The starting design was a 123-residue nanobody directed at a DUF995 domain-containing protein from Comamonadaceae. All structures and binding effects described here were computed, not measured.

Target sequence: MFTRYAISALLCIAAVPAVSEESAPVQSRVFLSKAEIETTLIGKPIISSNLSTGMVSRWQFYSDGRVDFVNQSGPGKASGKWVLNPDGSMCVTMISRTGCRYWFRNEKDGGIANAQTREPNAPTVAEIRFE

Starting nanobody, numbered sequentially along the chain: QVQLQESGGGLVQAGGSLRLSCTTSGLTFRIITVSWFRQAPGEEREFVGAIRRDSGSTDYADSVKGRFTISRDNAKNTFYLQMNSLKTEDTAVYYCAALARAPGVPYVLYRYWGQGTQVTVSS

This is the structural model for those sequences.
Amino acid sequence: MFTRYAISALLCIAAVPAVSEESAPVQSRVFLSKAEIETTLIGKPIISSNLSTGMVSRWQFYSDGRVDFVNQSGPGKASGKWVLNPDGSMCVTMISRTGCRYWFRNEKDGGIANAQTREPNAPTVAEIRFE
Amino acid sequence: QVQLQESGGGLVQAGGSLRLSCTTSGLTFRIITVSWFRQAPGEEREFVGAIRRDSGSTDYADSVKGRFTISRDNAKNTFYLQMNSLKTEDTAVYYCAALARAPGVPYVLYRYWGQGTQVTVSS
């Protein structure tokens, strides 16, 4: 008779589900208000990691509405303007392109990230850390 | 840690095709995104395209859209760059890179690079 150890190991392995969870994390998001965005993001350089492209970039948002961008995955620097809207979105315009994001804190780990909408299951676009 | 190794580079005529592989090892379950970059002599490194490990969603630089396709085989921990309709301007060292979550450190993502593989497109 063959060993029972192999059967037990196979049962443990076979019970592991394969889950693809990249559309949105199943965790609580606390979206930042306009005031919280100002105190949290403005004036501090940040390193942003885009989860779709894997690109890493350095951003600095200035209190006068300017923003600087430096690509850290390749070439490129850019400057632009940012605005905060009453709904808590932050819109950045660079070289005629405008993109808007909603900023949130993940309660599980305290990390700051953003998404294109406030929908609870909206995909995370980028996660940041402070320099 | 995550390690990456590219393979499949070589010499190919303009208009031809080549498939690169990126084999990943180590803590591969932490990988979020695998990306391809390229660097020609005297040039800065340039984004080519990326794929999300779990969903398979892709993104491409405008210069390669319609010609290059990224795919994955999660069972083999391998990612592919299919390059079609190659031009001499595609000559470069090609790198794969992974964006992966750091163990035990919240909101920190590490980027890991392969060593590169040479692609040369002759006219």

The nanobody sat against the target's Leu51–Gly54 turn and its flanking strands. From CDR1, Thr33 and Ser35 hydrogen-bonded to the backbone of target Leu51 and Thr53, respectively, while framework Phe47 rested on target Thr53 and Met55. In CDR3, Leu99 covered target Ser49, Leu51 and Gly54, Arg101 formed a salt bridge with target Glu127, and Arg111 hydrogen-bonded to target Ser73.

Each trial made its swaps in the nanobody and was compared with the reference, the best design up to that point.

## Trial 1: position 59

Asp59→Phe, in CDR2, was predicted to bind better. The aspartate had only grazed target Thr53, whereas the phenylalanine lay against it. A nonpolar ring probably suited the threonine's methyl group better than a carboxylate did. This design became the reference.

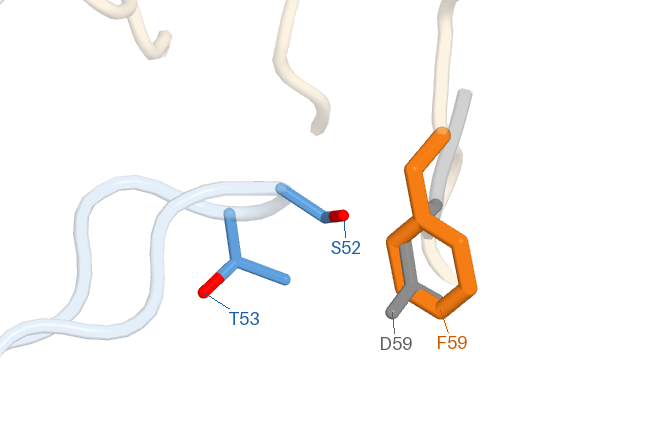
Asp59→Phe beside target Ser52 and Thr53, with the old side chain gray, the new one orange and target residues blue. These views use one predicted model apiece and draw its polar contacts as dashes; the text goes by what most predictions agree on, which may be fewer bonds.

## Trial 2: positions 29 and 33

Together, Phe29→Tyr and Thr33→Gln in CDR1 were predicted to bind far worse, and no reliable complex emerged. Phe29 had made no lasting contact, but Thr33 had bonded to the target's Leu51 backbone and touched Gly54. A longer glutamine may not have fitted there, although neither swap was tested alone.

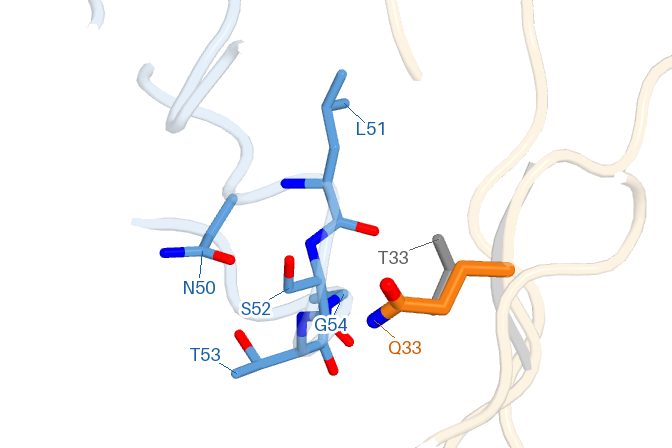
Thr33→Gln laid onto the reference pose, near target Leu51, Thr53 and Gly54.

## Trial 3: positions 107, 108 and 111

The CDR3 swaps Tyr107→Phe, Val108→Ile and Arg111→Val left predicted binding about the same. Phe107 kept the tyrosine's contacts with target Asp109 and Gly111, and Ile108 reached target Arg129 more fully. Val111 still touched target Val56 but could not hydrogen-bond to Ser73. Gain and loss may have cancelled, and the reference stayed.

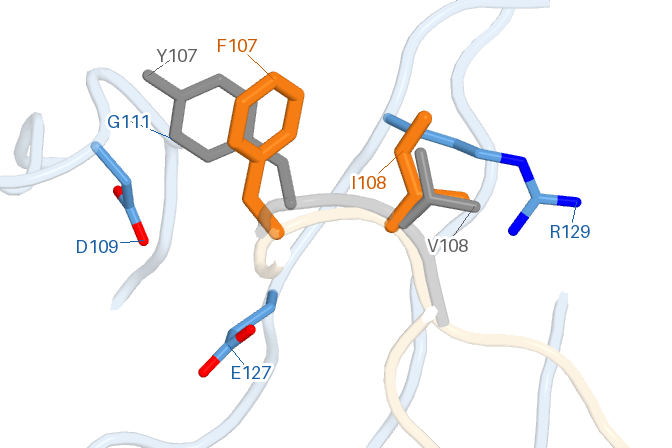
Tyr107→Phe and Val108→Ile near target Asp109, Gly111 and Arg129, with the old binder laid onto the new pose.

## Trial 4: positions 35 and 107

With Ser35→Asp and Tyr107→Arg, the nanobody was predicted to bind far worse and could not be placed with confidence. Aspartate put a charge where a small hydroxyl had met the target's Thr53 backbone, and arginine replaced the ring lying on target Asp109 and Gly111. Either could have been responsible.

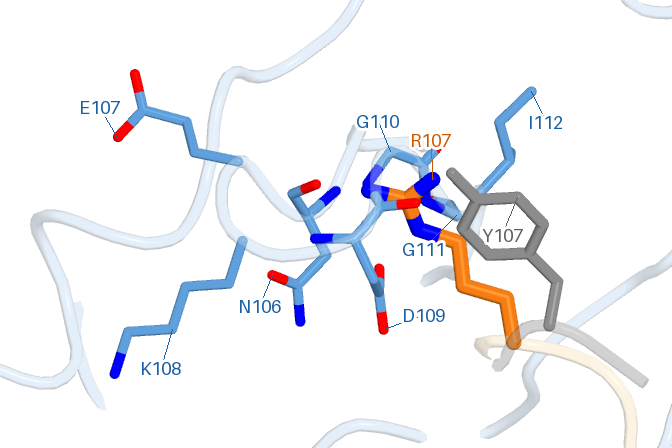
Tyr107→Arg laid onto the reference pose, beside the target stretch from Asn106 to Ile112.

## Trial 5: positions 107 and 111

Tyr107→Asn with Arg111→Ser was predicted to bind better. The swapped residues' own contacts did not explain this: Asn107 kept target Asp109 but lost Gly111, and Ser111 merely brushed target Gly54 and Val56. Elsewhere, nanobody Glu44 gained packing and a hydrogen bond with target Tyr5, and the backbone of nanobody Leu109 bonded to target Arg129. The smaller side chains may have let the interface resettle. Both swaps entered the reference.

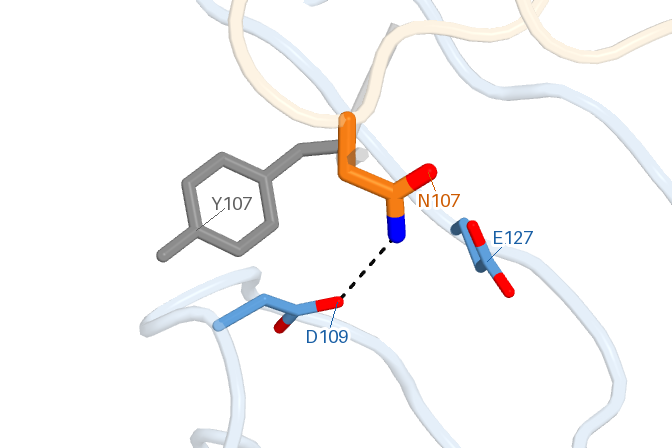
Tyr107→Asn near target Asp109 and Glu127, with the old binder laid onto the new pose.

## Trial 6: positions 33 and 101

Far worse binding was predicted for Thr33→Ser with Arg101→Asn, which left the placement uncertain. Serine retained a hydroxyl but lacked the methyl group of Thr33, which had sat against target Gly54. Neutral asparagine could not reproduce the salt bridge to target Glu127. The two effects could not be separated.

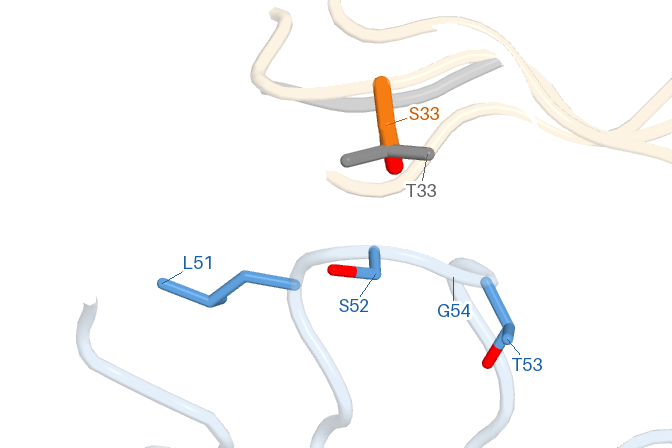
Thr33→Ser laid onto the reference pose, beside target Leu51 through Gly54.

## Trial 7: positions 54 and 99

The pair Asp54→Lys and Leu99→Asp was predicted to bind far worse, with no dependable binding arrangement. In principle, lysine should have relieved the repulsion between CDR2's Asp54 and target Glu22. Aspartate at 99, however, put a charge where leucine had covered target Ser49, Leu51 and Gly54. That seemed the likelier cause, though it was not isolated.

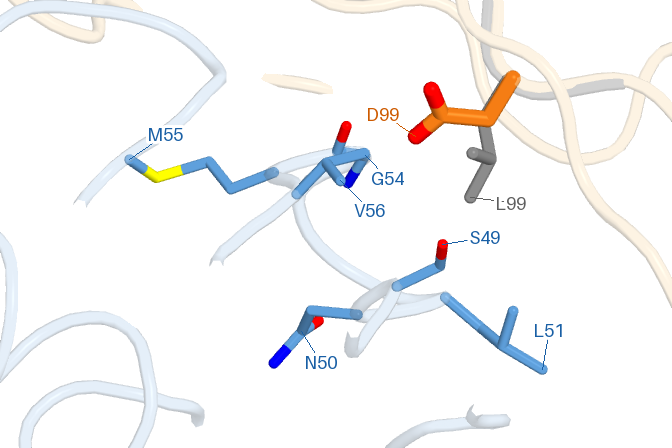
Leu99→Asp laid onto the reference pose, facing target Ser49 through Val56.

## Trial 8: position 35

On its own, Ser35→Leu was predicted to bind far worse, and the complex became uncertain. Leucine had no hydroxyl to bond with the target's Thr53 backbone, and its bulk probably crowded the turn. This single swap showed how sensitive the position was.

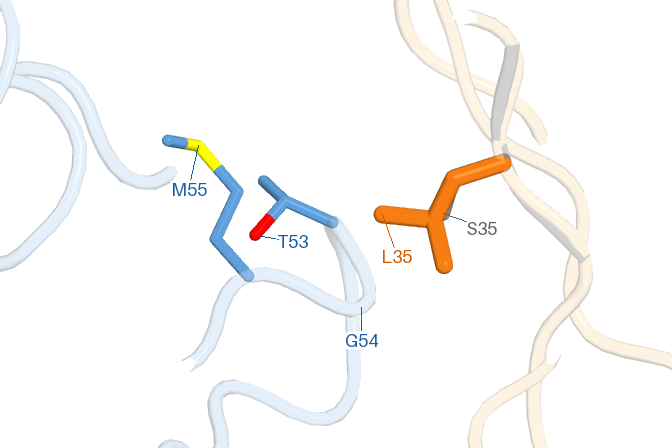
Ser35→Leu laid onto the reference pose, beside target Thr53, Gly54 and Met55.

## Trial 9: positions 107, 108 and 111

A design carrying Asn107→Tyr, Val108→Leu and Ser111→Gln was predicted to bind better. The restored tyrosine regained target Gly111, and Leu108 leaned on target Arg129, which valine had hardly reached. Gln111 rested on target Val56 and hydrogen-bonded to Ser73 and the Gly54 backbone, as suits an amide that can both donate and accept. Nanobody Glu44 lost its packing against target Tyr5. All three swaps were carried forward, sharing the credit.

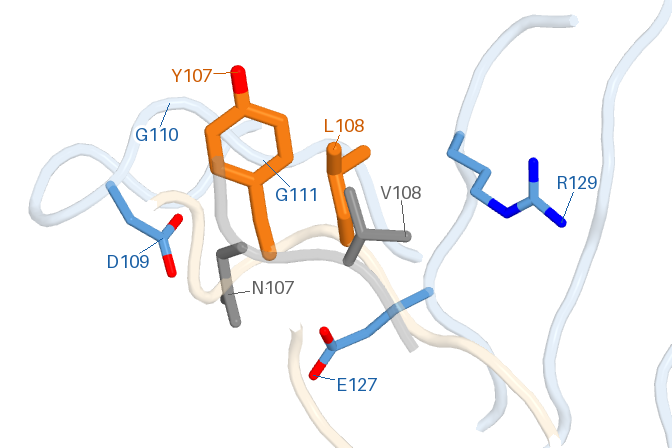
Asn107→Tyr and Val108→Leu near target Asp109, Gly111 and Arg129.

## Trial 10: position 59

Phe59→Ile made no appreciable difference to predicted binding. In the reference, the ring now touched target Pro17 as well as Thr53, and isoleucine kept only Thr53. Nonpolar cover for the threonine apparently mattered more than aromaticity. Phe59 was retained.

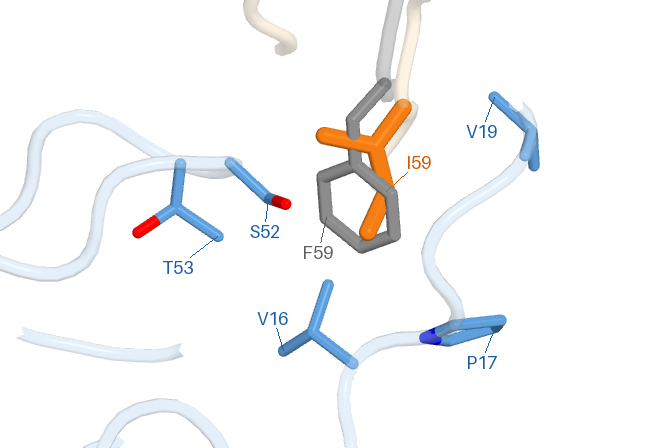
Phe59→Ile near target Pro17, Ser52 and Thr53.

## Trial 11: position 59

The reversion Phe59→Asp was predicted to bind worse. Aspartate lost target Pro17 and only skimmed Ser52 and Thr53, and a new contact between nanobody Pro106 and target Asp109 did not compensate. This reinforced the case for a nonpolar side chain at 59.

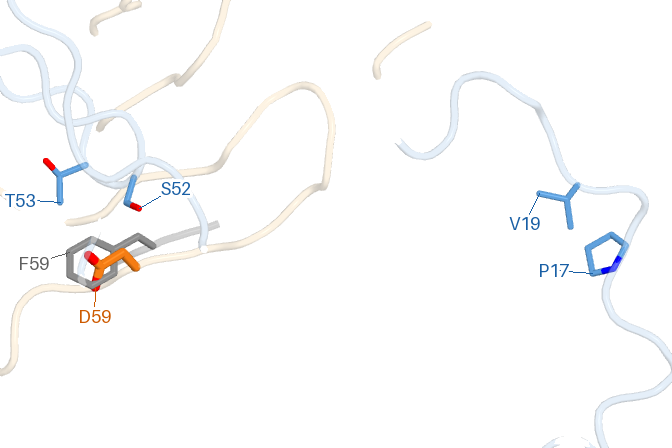
Phe59→Asp near target Pro17, Val19, Ser52 and Thr53.

## Trial 12: position 109

Predicted binding was essentially unchanged by Leu109→Met. Methionine preserved the contacts with target Ser49 and Glu127 and the backbone bond to Arg129. It also reached target Leu51, while nanobody Glu44 again lay against target Tyr5. The extra contacts brought no evident benefit, so Leu109 stayed.

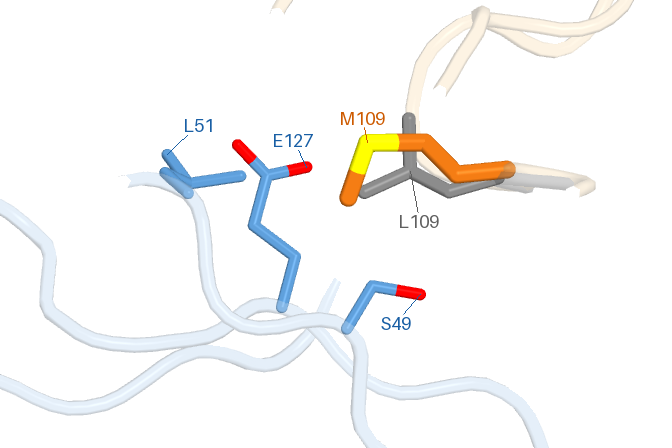
Leu109→Met among target Ser49, Leu51 and Glu127.

## Trial 13: position 33

Thr33→Asn was predicted to bind worse. Asparagine still bonded to the target's Leu51 backbone but no longer lay against Gly54. Nanobody Ser35 also lost its bond to target Thr53, and Phe59 its contact with target Pro17. Threonine's compact, branched shape seemed to help seat the surrounding interface.

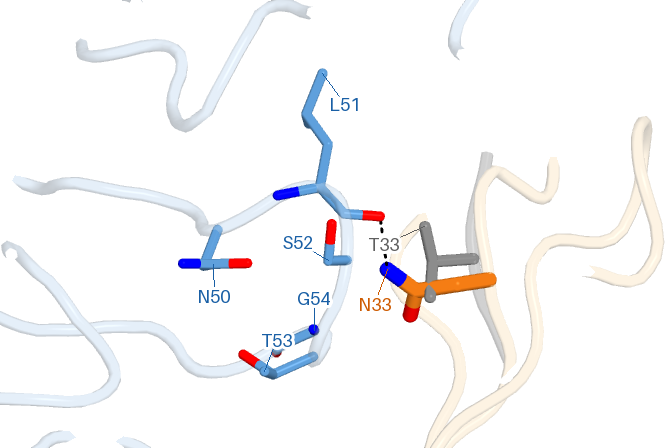
Thr33→Asn beside target Asn50 through Gly54.

## Trial 14: positions 103, 109 and 110

Combining Pro103→Arg, Leu109→Pro and Tyr110→Ser gave a design predicted to bind worse. Position 103 made no stable contact before or after. Pro109 kept target Ser49 but lost Glu127 and the backbone bond to Arg129, consistent with proline's lack of an amide hydrogen. Ser110 gave up the tyrosine's contact with Arg129, and nanobody Tyr107 came away from target Asp109 and Gly111. Together, the swaps appeared to loosen CDR3.

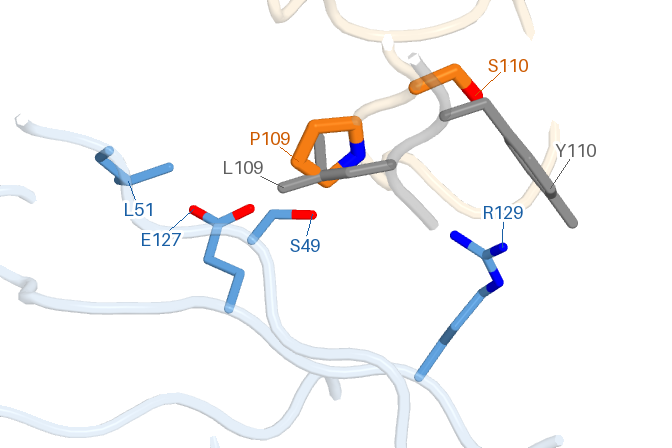
Leu109→Pro and Tyr110→Ser near target Ser49, Leu51, Glu127 and Arg129.

## Trial 15: positions 35, 50 and 107

Ser35→Arg, Ala50→Gly and Tyr107→Trp were jointly predicted to bind far worse, yielding no trustworthy complex. Ser35 and Ala50 had both met target Thr53, so a bulky charge and a missing methyl group altered the same spot. Tryptophan enlarged the ring that had lain on target Asp109 and Gly111. Given trial 8, Arg35 was a plausible cause, but the others could not be cleared.

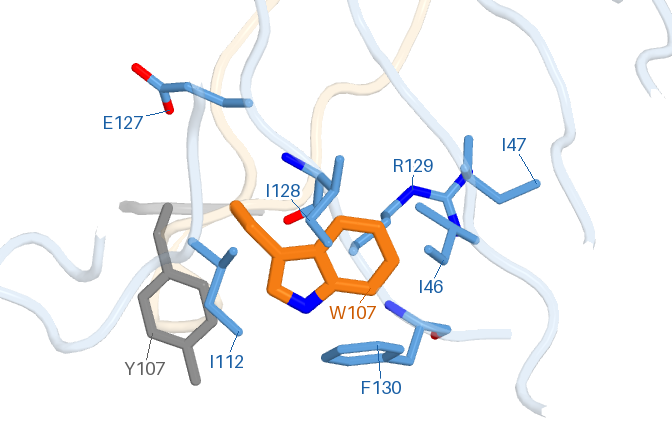
Tyr107→Trp laid onto the reference pose, near target Ile112, Glu127 and Arg129.

## Trial 16: position 109

Leu109→Arg was predicted to bind far worse. Arginine kept target Ser49 and formed a salt bridge with Glu127, while nanobody Pro106 gained contact with target Asp109. However, the backbone bond to target Arg129 disappeared, as did nanobody Tyr110's contact with that residue. The new charge pair apparently could not repay the disturbance to the loop.

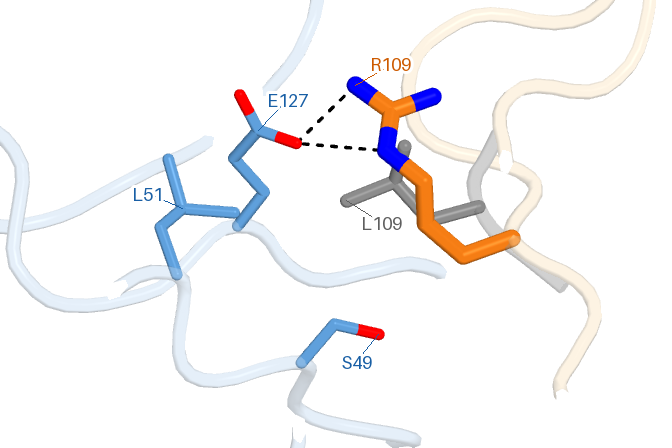
Leu109→Arg among target Ser49, Leu51 and Glu127.

## What the target wanted

The best design came from trial 9 and differed from the start by Asp59→Phe, Val108→Leu and Arg111→Gln. It was predicted to bind far better than the starting nanobody, with a confidently modelled interface.

Its sequence: QVQLQESGGGLVQAGGSLRLSCTTSGLTFRIITVSWFRQAPGEEREFVGAIRRDSGSTFYADSVKGRFTISRDNAKNTFYLQMNSLKTEDTAVYYCAALARAPGVPYLLYQYWGQGTQVTVSS

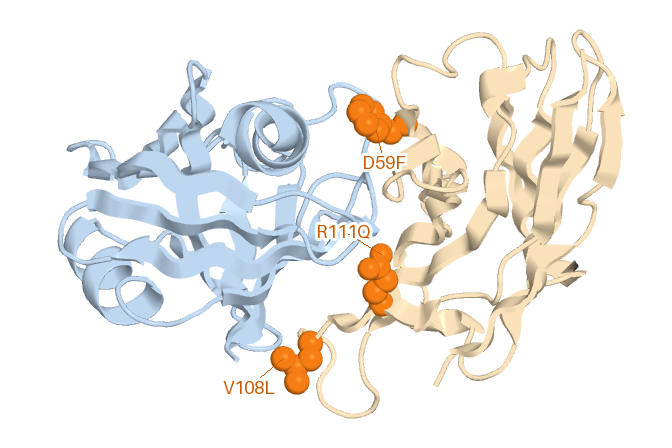
The whole final complex, with the target pale blue, the nanobody pale orange and side chains that differ from the start as orange spheres.

At the target's Leu51–Gly54 turn, the predictions favored small hydroxyl-bearing side chains that bond to backbone, namely Thr33 and Ser35. A nonpolar residue at 59, phenylalanine or isoleucine, suited target Thr53. Leu99 over the turn and Arg101 opposite target Glu127 looked worth keeping, although each was changed only alongside another swap.

Further along CDR3, the predictions favored leucine or methionine at 109, with its backbone bonded to target Arg129, and Leu108 and Tyr110 resting on that same arginine. Positions 107 and 111 were more tolerant, and the best combination had tyrosine against target Asp109 and Gly111 and a neutral glutamine bridging target Gly54 and Ser73.

The predictions argued against larger side chains at 33 or 35, aspartate at 59 and arginine at 109, and less directly against a charge at 99 or proline at 109. Added contacts, even a salt bridge, did not guarantee better predicted binding, and preserving the backbone hydrogen bonds appeared to count for more.